Our target was a protein from Paracoccus, annotated as a predicted transcriptional regulator, of which this sequence may be a single domain. The site lay in its C-terminal half, across several helices and an adjoining loop.

Here is the target: MDREIAYGAIGARLETKLNETGLSRNEQAESLGISRSALATYISLERIPSASTVARAVDRFDIDPRWLLTGDERDRITRDQWVAVLSAFVELKAIMDRLFKDRIGWHQASHDDRMKVYRAGETLYEIGGISALNACANALYEGNPGAQLGAGDMLNHLFNGIGPWRA

And here is the 68-residue minibinder we started from: DSDSFFSFYSDLIIFLFIFYFNKNGKGKKLTDEEIEDFVEAFKEVAKNFGFELSEDDEDFLKYILRRL

Structure prediction before any mutation:
């Protein structure tokens, strides 16, 4: 509704993300480069955080700046992006299921399979960032708990080099 | 081929559940427009992999998506 009201709630949204960290308020303030009392005034909505505090929060806690500043979510996934993401996941799953069925480890996977998994991972990352890669790995874990460590190990190595992902 | 569809469907729903929470945070509901975009994309991808969704399958998918 009102942009002034949206900015007035920055501290509440910041608190939400900070609570997810598991850090104490002292540790949170230190990470933001501010005093504990300054952090308290932001969380209580007494003051709006400075631009530098917002920038550090975005950087150090991986907060979406649009959401933090306005409460608006990131741009929605378009239909075409959904087609790309779903196609990438389905191809990746088909390859991973076959590798698991045949007991083929990542170092034994063919170059073609490794490149297909890597390219599917690049598509996921391009659309959904590191969160999409994590979702992919976790979905394969949830479908097969006994192979969960195996799937994690394989994707960890096969995704190596996509954005910030490092095996 | 029903086993392939079941495995495809369940793992895909799990992926979407985790992907949506990771991208949008806690408990934000999909809008009707987002649900329609996803359902049409899902149908297209499923068809490309040889699966035609029945009307009942589409309704079930929408039901699940509304509950995310």
């Amino acid at each position: 509704m009102d942009r002034e009201i949206a900015y007035g709630a920055i501290g509440a949204r910041l608190e939400t993300k900070l609570n997810e960290t598991g850090l104490s308020r002292n540790e949170q303030a230190e990470s933001l480069g501010i005093s504990r009392s300054a952090l308290a005034t932001y969380i209580s909505l007494e003051r709006i955080p400075s631009a530098s505090t917002v920038a550090r929060a975005v950087d150090r806690f991986d907060i979406d700046p649009r959401w933090l500043l306005t409460g608006d979510e990131r741009d929605r996934i378009t239909r075409d992006q959904w087609v790309a993401v779903l196609s990438a996941f389905v191809e990746l799953k088909a390859i991973m299921d076959r590798l698991f069925k045949d007991r083929i480890g990542w170092h034994q996977a063919s170059h073609d399979d490794r490149m297909k998994v890597y390219r599917a991972g690049e598509t996921l990352y391009e659309i959904g960032g590191i969160s999409a890669l994590n979702a992919c790995a976790n979905a394969l874990y949830e479908g097969n708990p006994g192979a969960q460590l195996g799937a994690g190990d394989m994707l960890n190595h096969l995704f190596n080099g996509i954005g910030p992902w490092r095996a | 081929d029903s086993d392939s569809f079941f495995s495809f469907y369940s793992d895909l729903i799990i992926f979407l559940f985790i992907f949506y929470f990771n991208k949008n945070g806690k408990g934000k509901k999909l809008t009707d427009e987002e649900i329609e975009d996803f359902v049409e994309a899902f149908k297209e991808v499923a068809k490309n992999f040889g699966f035609e969704l029945s009307e009942d399958d589409e309704d079930f998918l929408k039901y699940i998506l509304r509950r995310l």

All the structures and outcomes here were computed, and none was measured in an experiment. A script chose the replacements, always in the binder, and made them on the best design so far, which I'll call the parent. At the outset the parent had no reliable placement on the target.

Trial 1 was I14M+E44R. As long as this pair was included, the binder was predicted to underperform the parent. It put a flexible methionine in the binder's first helix and reversed a charge in the second. Neither design docked convincingly, so there were no contacts to explain the loss.

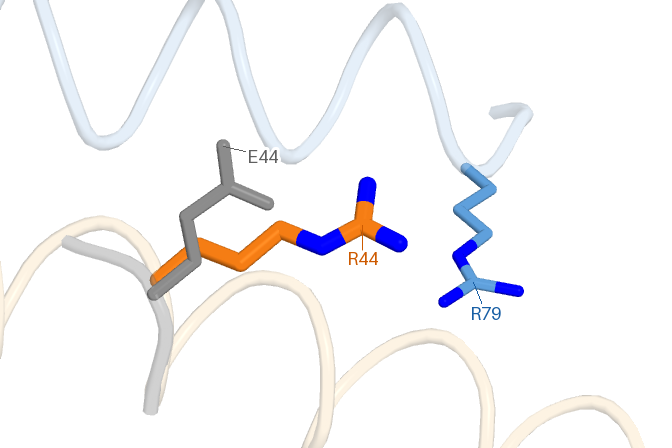
E44R near target R79, with the old binder laid onto the new pose; in the close-ups, old side chains are gray, new ones orange and target residues blue. In every panel, a dashed line is a polar contact in that particular model; the description keeps to bonds found in a majority of the models.

Trial 2 was I18E+F19I. In this variant, the modelled bond with the target was weaker than in the parent. The first helix gained a charge and lost an aromatic ring next door. Both changes reduced its nonpolar surface, but with the placement still uncertain, I couldn't blame either.

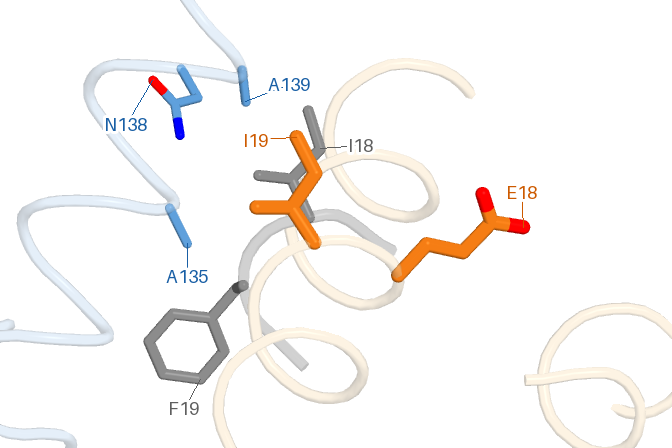
I18E+F19I with target A135, N138 and A139, the old binder laid onto the new pose.

Trial 3 was E40A+V45Y. When these were introduced into the parent, predicted binding was weakened. The second helix lost an acid and traded a compact valine for a bulky tyrosine. Again, no trustworthy interface emerged to tell us why.

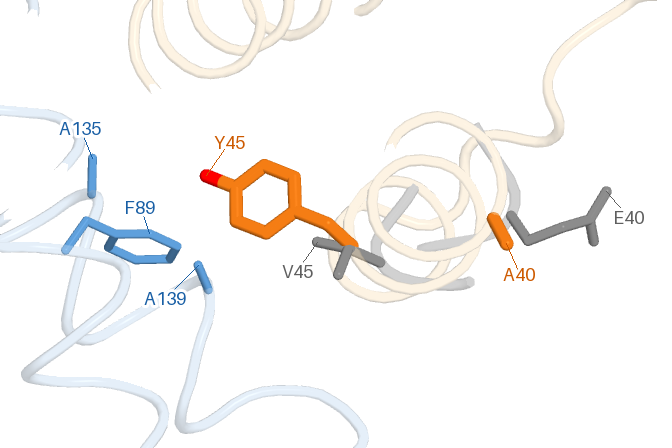
E40A+V45Y with target F89, A135 and A139, the old binder laid onto the new pose.

Trial 4 was F15L+D37E. Carrying these, the binder was expected to bind worse than the parent. They were conservative changes, a smaller hydrophobe in the first helix and a longer acid in the second, and the binder still had no settled place.

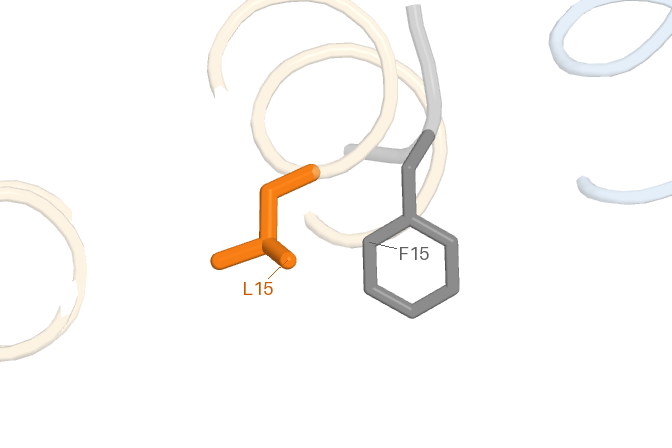
F15L, with the old binder laid onto the new pose and no target residue close enough to draw.

Trial 5 was F42P, and the model's output was impaired binding. Proline lacks the backbone hydrogen that a helix needs, so it may have disturbed the binder's second helix. That is an inference from chemistry alone, since the docking remained unresolved.

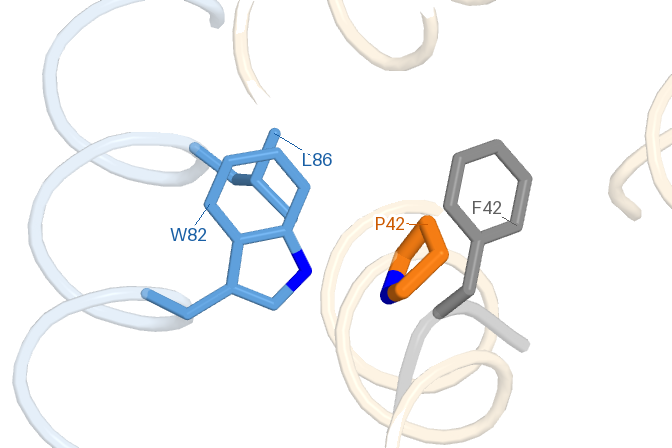
F42P with target W82 and L86, the old binder laid onto the new pose.

Trial 6 was L12W. After this replacement, computed binding deteriorated. Tryptophan offered the first helix much more bulk than leucine, but produced no dependable pose from which to read a cause. We still had the starting design as the parent.

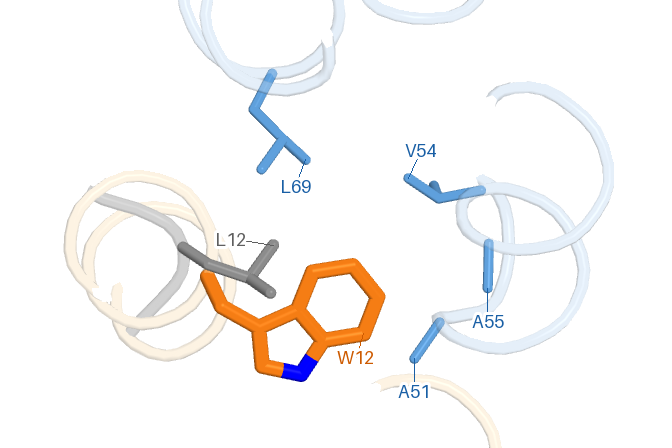
L12W with target A51, V54, A55 and L69, the old binder laid onto the new pose.

Trial 7 was D11S. As long as this replacement was included, the binder was predicted to outbind the parent. Now we had a credible complex, with the binder's S11, in the first helix, resting against target K93. You might have expected an aspartate to suit a lysine, so simple charge pairing didn't explain the result. Perhaps a small, neutral residue was easier to accommodate at the interface, since burying a charge means stripping away its water. D11S was carried forward.

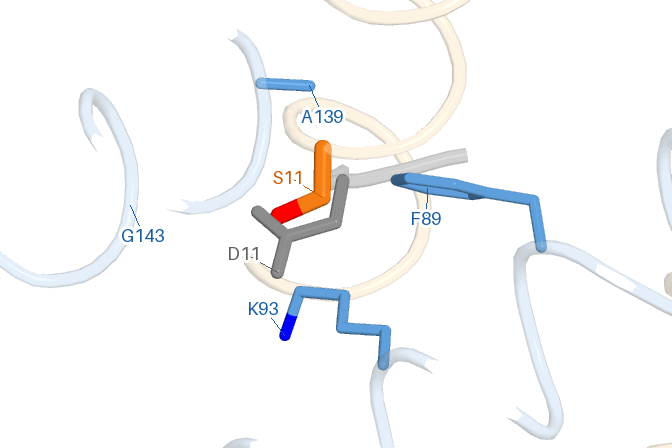
D11S with target F89, K93, A139 and G143.

Trial 8 was D37S+F38Y. In this variant, the predicted bond was far weaker than in the parent. On the parent's second helix, D37 had formed a salt bridge with target R79, and F38 had leaned on target W82. Serine removed the charge, tyrosine added a hydroxyl to a nonpolar contact, and the pose became unreliable. Either change could have been responsible.

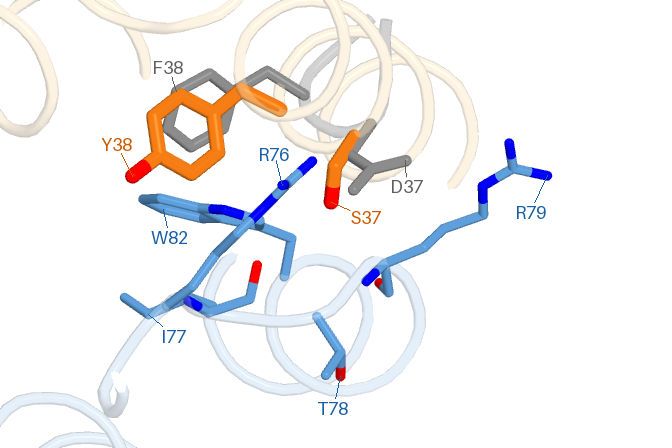
D37S+F38Y with target R76, I77, T78, R79 and W82, the variant laid onto the earlier design's pose.

Trial 9 was F19Y. When it was introduced into the parent, modelled binding was greatly weakened. The binder's F19 had nestled among target I77, W82, G128 and A132, and with tyrosine there the complex was no longer well defined. The only difference was a hydroxyl. My reading is that this snug, largely nonpolar pocket lacked either the room or a hydrogen-bonding partner for it.

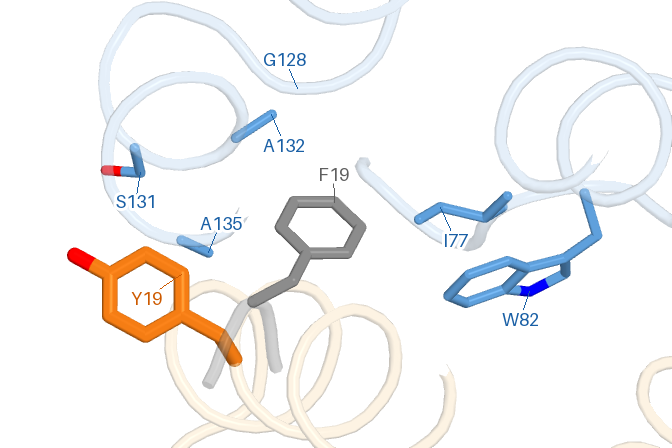
F19Y with target I77, W82, G128, S131, A132 and A135.

Trial 10 was I18S. Carrying it, the binder was predicted to bind much like the parent. The isoleucine had lain against target A135 and N138. Serine kept both contacts and added a hydrogen bond to N138, while the binder's F15 picked up target L86. The new polar interaction may simply have offset the smaller nonpolar surface. The parent stayed as it was.

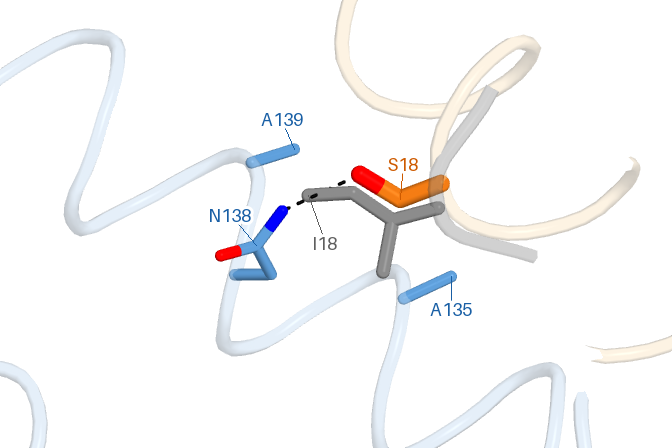
I18S with target A135, N138 and A139.

Trial 11 was S11K+K26L, and the model returned impaired binding. The binder's S11 had touched target K93, whereas K26, in the binder's loop, had made no lasting contact. The variant lost its clear placement. A long, positive side chain beside K93 is a plausible culprit, and would fit a preference for something small and neutral at position 11, though the loop change wasn't tested separately.

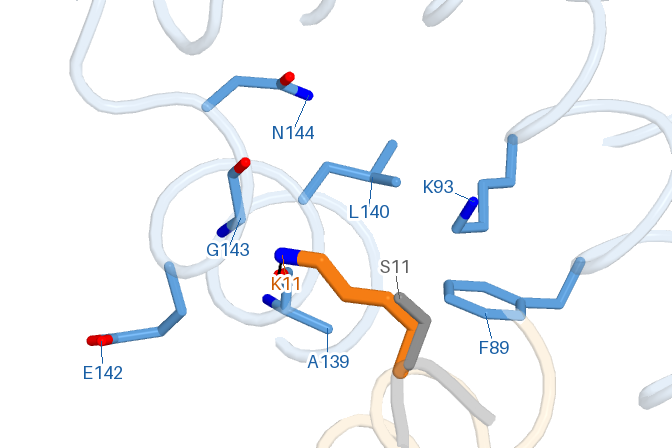
S11K with target F89, K93, A139, L140, E142, G143 and N144.

Trial 12 was N24E. Predicted binding deteriorated after this replacement. N24, late in the binder's first helix, had not engaged the target consistently, yet adding a negative charge there left the docking uncertain. The contacts didn't account for this one.

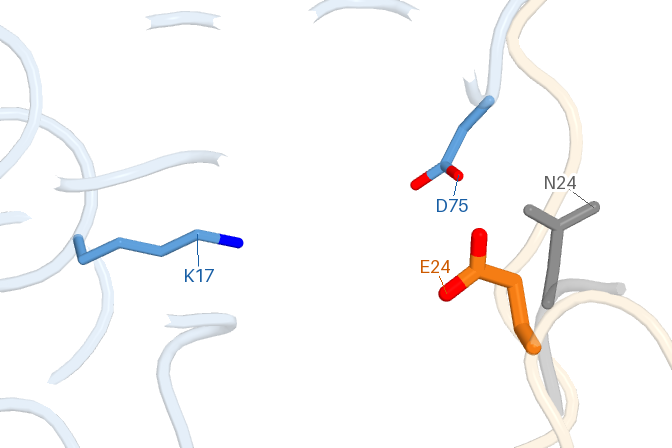
N24E with target K17 and D75.

Trial 13 was L12H+A41L. With this pair included, the binder was expected to fall far short of the parent. The binder's L12 had sat on target L86 and F89, and its A41 against target W82 and V83. Histidine brought polarity to the former patch and leucine brought bulk to the latter, and no convincing pose survived. I suspect a mismatch or crowding, but the pair couldn't tell us which.

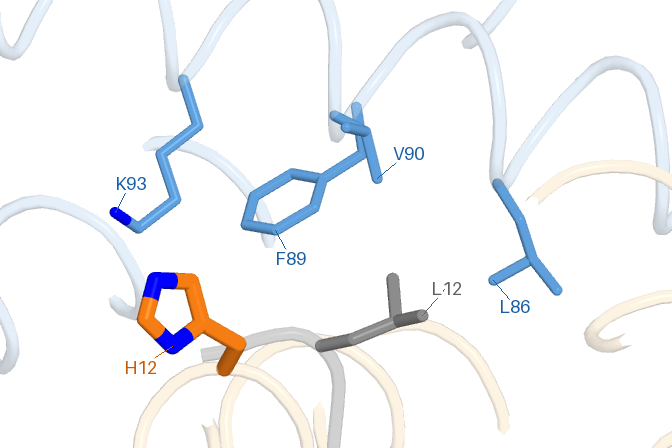
L12H with target L86, F89, V90 and K93, the variant laid onto the earlier design's pose.

Trial 14 was L12I+E40L. In this variant, the computed bond was far stronger than in the parent. At binder position 12, isoleucine kept target L86 and F89 and also reached V90. On the second helix, L40 lay against target R79, as the glutamate had done without forming a salt bridge. Elsewhere, the binder's S7 gained a hydrogen bond to target K93, and its F15 gained a contact with target L86 while its L16 lost one.

Isoleucine may have fitted that nonpolar patch more closely, and leucine may have suited the hydrocarbon stretch of the arginine. Neither was tried alone, so the credit belonged to the pair. Both joined D11S in the new parent.

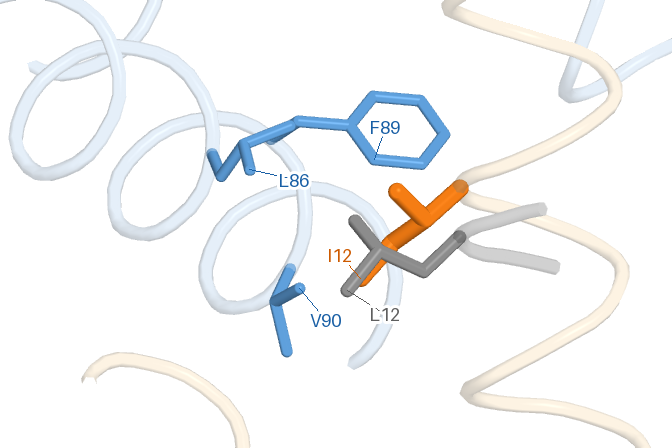
L12I with target L86, F89 and V90.

Trial 15 was V45S. When it was introduced, predicted binding was sharply weakened. V45, on the binder's second helix, had covered target V83 and L86, and with serine the binder no longer docked reliably. A smaller, polar side chain probably left that greasy surface poorly covered. Tyrosine had also appeared here in a losing pair, which was at least consistent with a need for a compact hydrophobe.

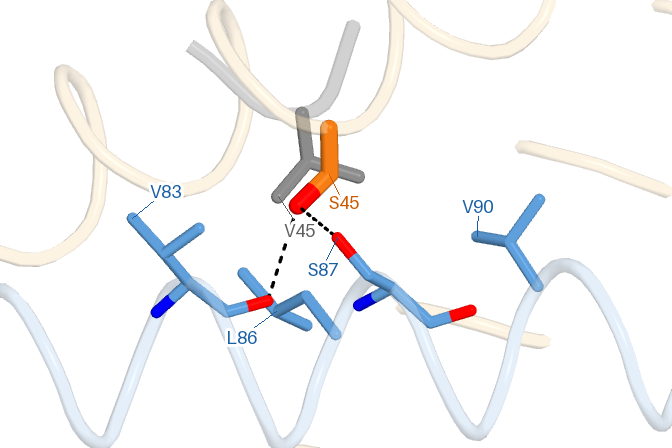
V45S with target V83, L86, S87 and V90.

Trial 16 was I18S+L30M. Carrying these, the binder was predicted to bind better than the parent. In this parent, I18 had touched target A135, N138 and A139. Serine kept A135, gave up A139 and hydrogen-bonded to N138. Position 30, in the binder's loop, made no persistent contact as either leucine or methionine. Meanwhile, the binder's F15 reached target L124, and its N22 settled against target S131, hydrogen-bonding to the backbone.

The smaller serine may have let the helix seat differently. But I18S alone had made little difference on an earlier parent, so the gain might have depended on L30M or on the replacements made in between. Both were kept.

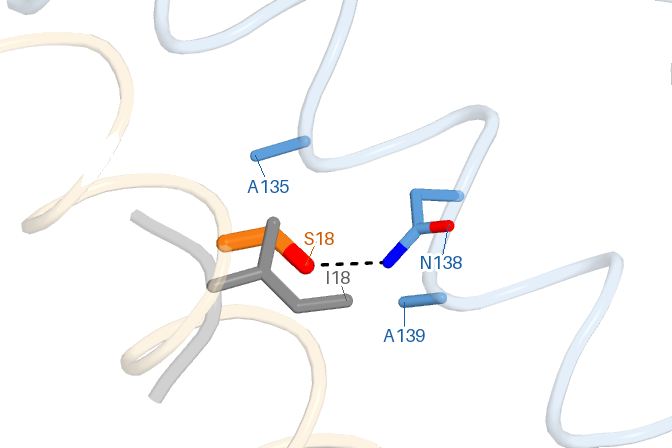
I18S with target A135, N138 and A139.

That gave us the best design overall, D11S+L12I+I18S+L30M+E40L, with a confidently modelled interface and predicted binding far better than at the start.

Its sequence was: DSDSFFSFYSSIIIFLFSFYFNKNGKGKKMTDEEIEDFVLAFKEVAKNFGFELSEDDEDFLKYILRRL

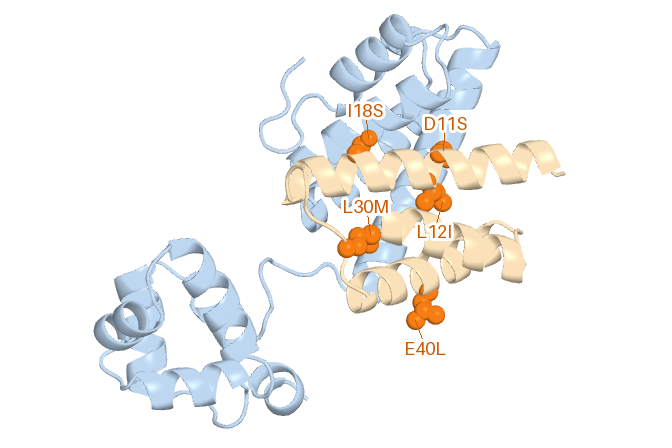
The whole final complex, with the target pale blue, the binder pale orange and the side chains that differ from the start as orange spheres.

So what did this target want? The predictions favored a nonpolar core spread over two binder helices. On the first, F19 filled the pocket around target I77, W82, G128 and A132, F15 spanned target V85, L86, F89, L124, A135 and C136, and the aliphatic I12 covered target L86, F89 and V90. On the second, the aromatic F38, small A41 and compact V45 lined target W82, V83 and L86, with F49 reaching target V90 and E91.

Around that core, they favored a small, neutral residue at binder position 11 and accepted serine at 18. The binder's S7, S18 and N22 hydrogen-bonded to target K93, N138 and S131, respectively. Toward the target's loop, binder K28, E34 and D37 made salt bridges with E73, R74 and R76, and binder L40 lay along target R79, although none of these was tested alone.

The clearest things to avoid, by these predictions, were a hydroxyl on the ring at binder position 19 and a small polar residue at 45, with a milder warning against acids at 11 and 24. Lysine at 11, histidine at 12, serine at 37, tyrosine at 38 and leucine at 41 were also suspect, though each lost only as part of a pair.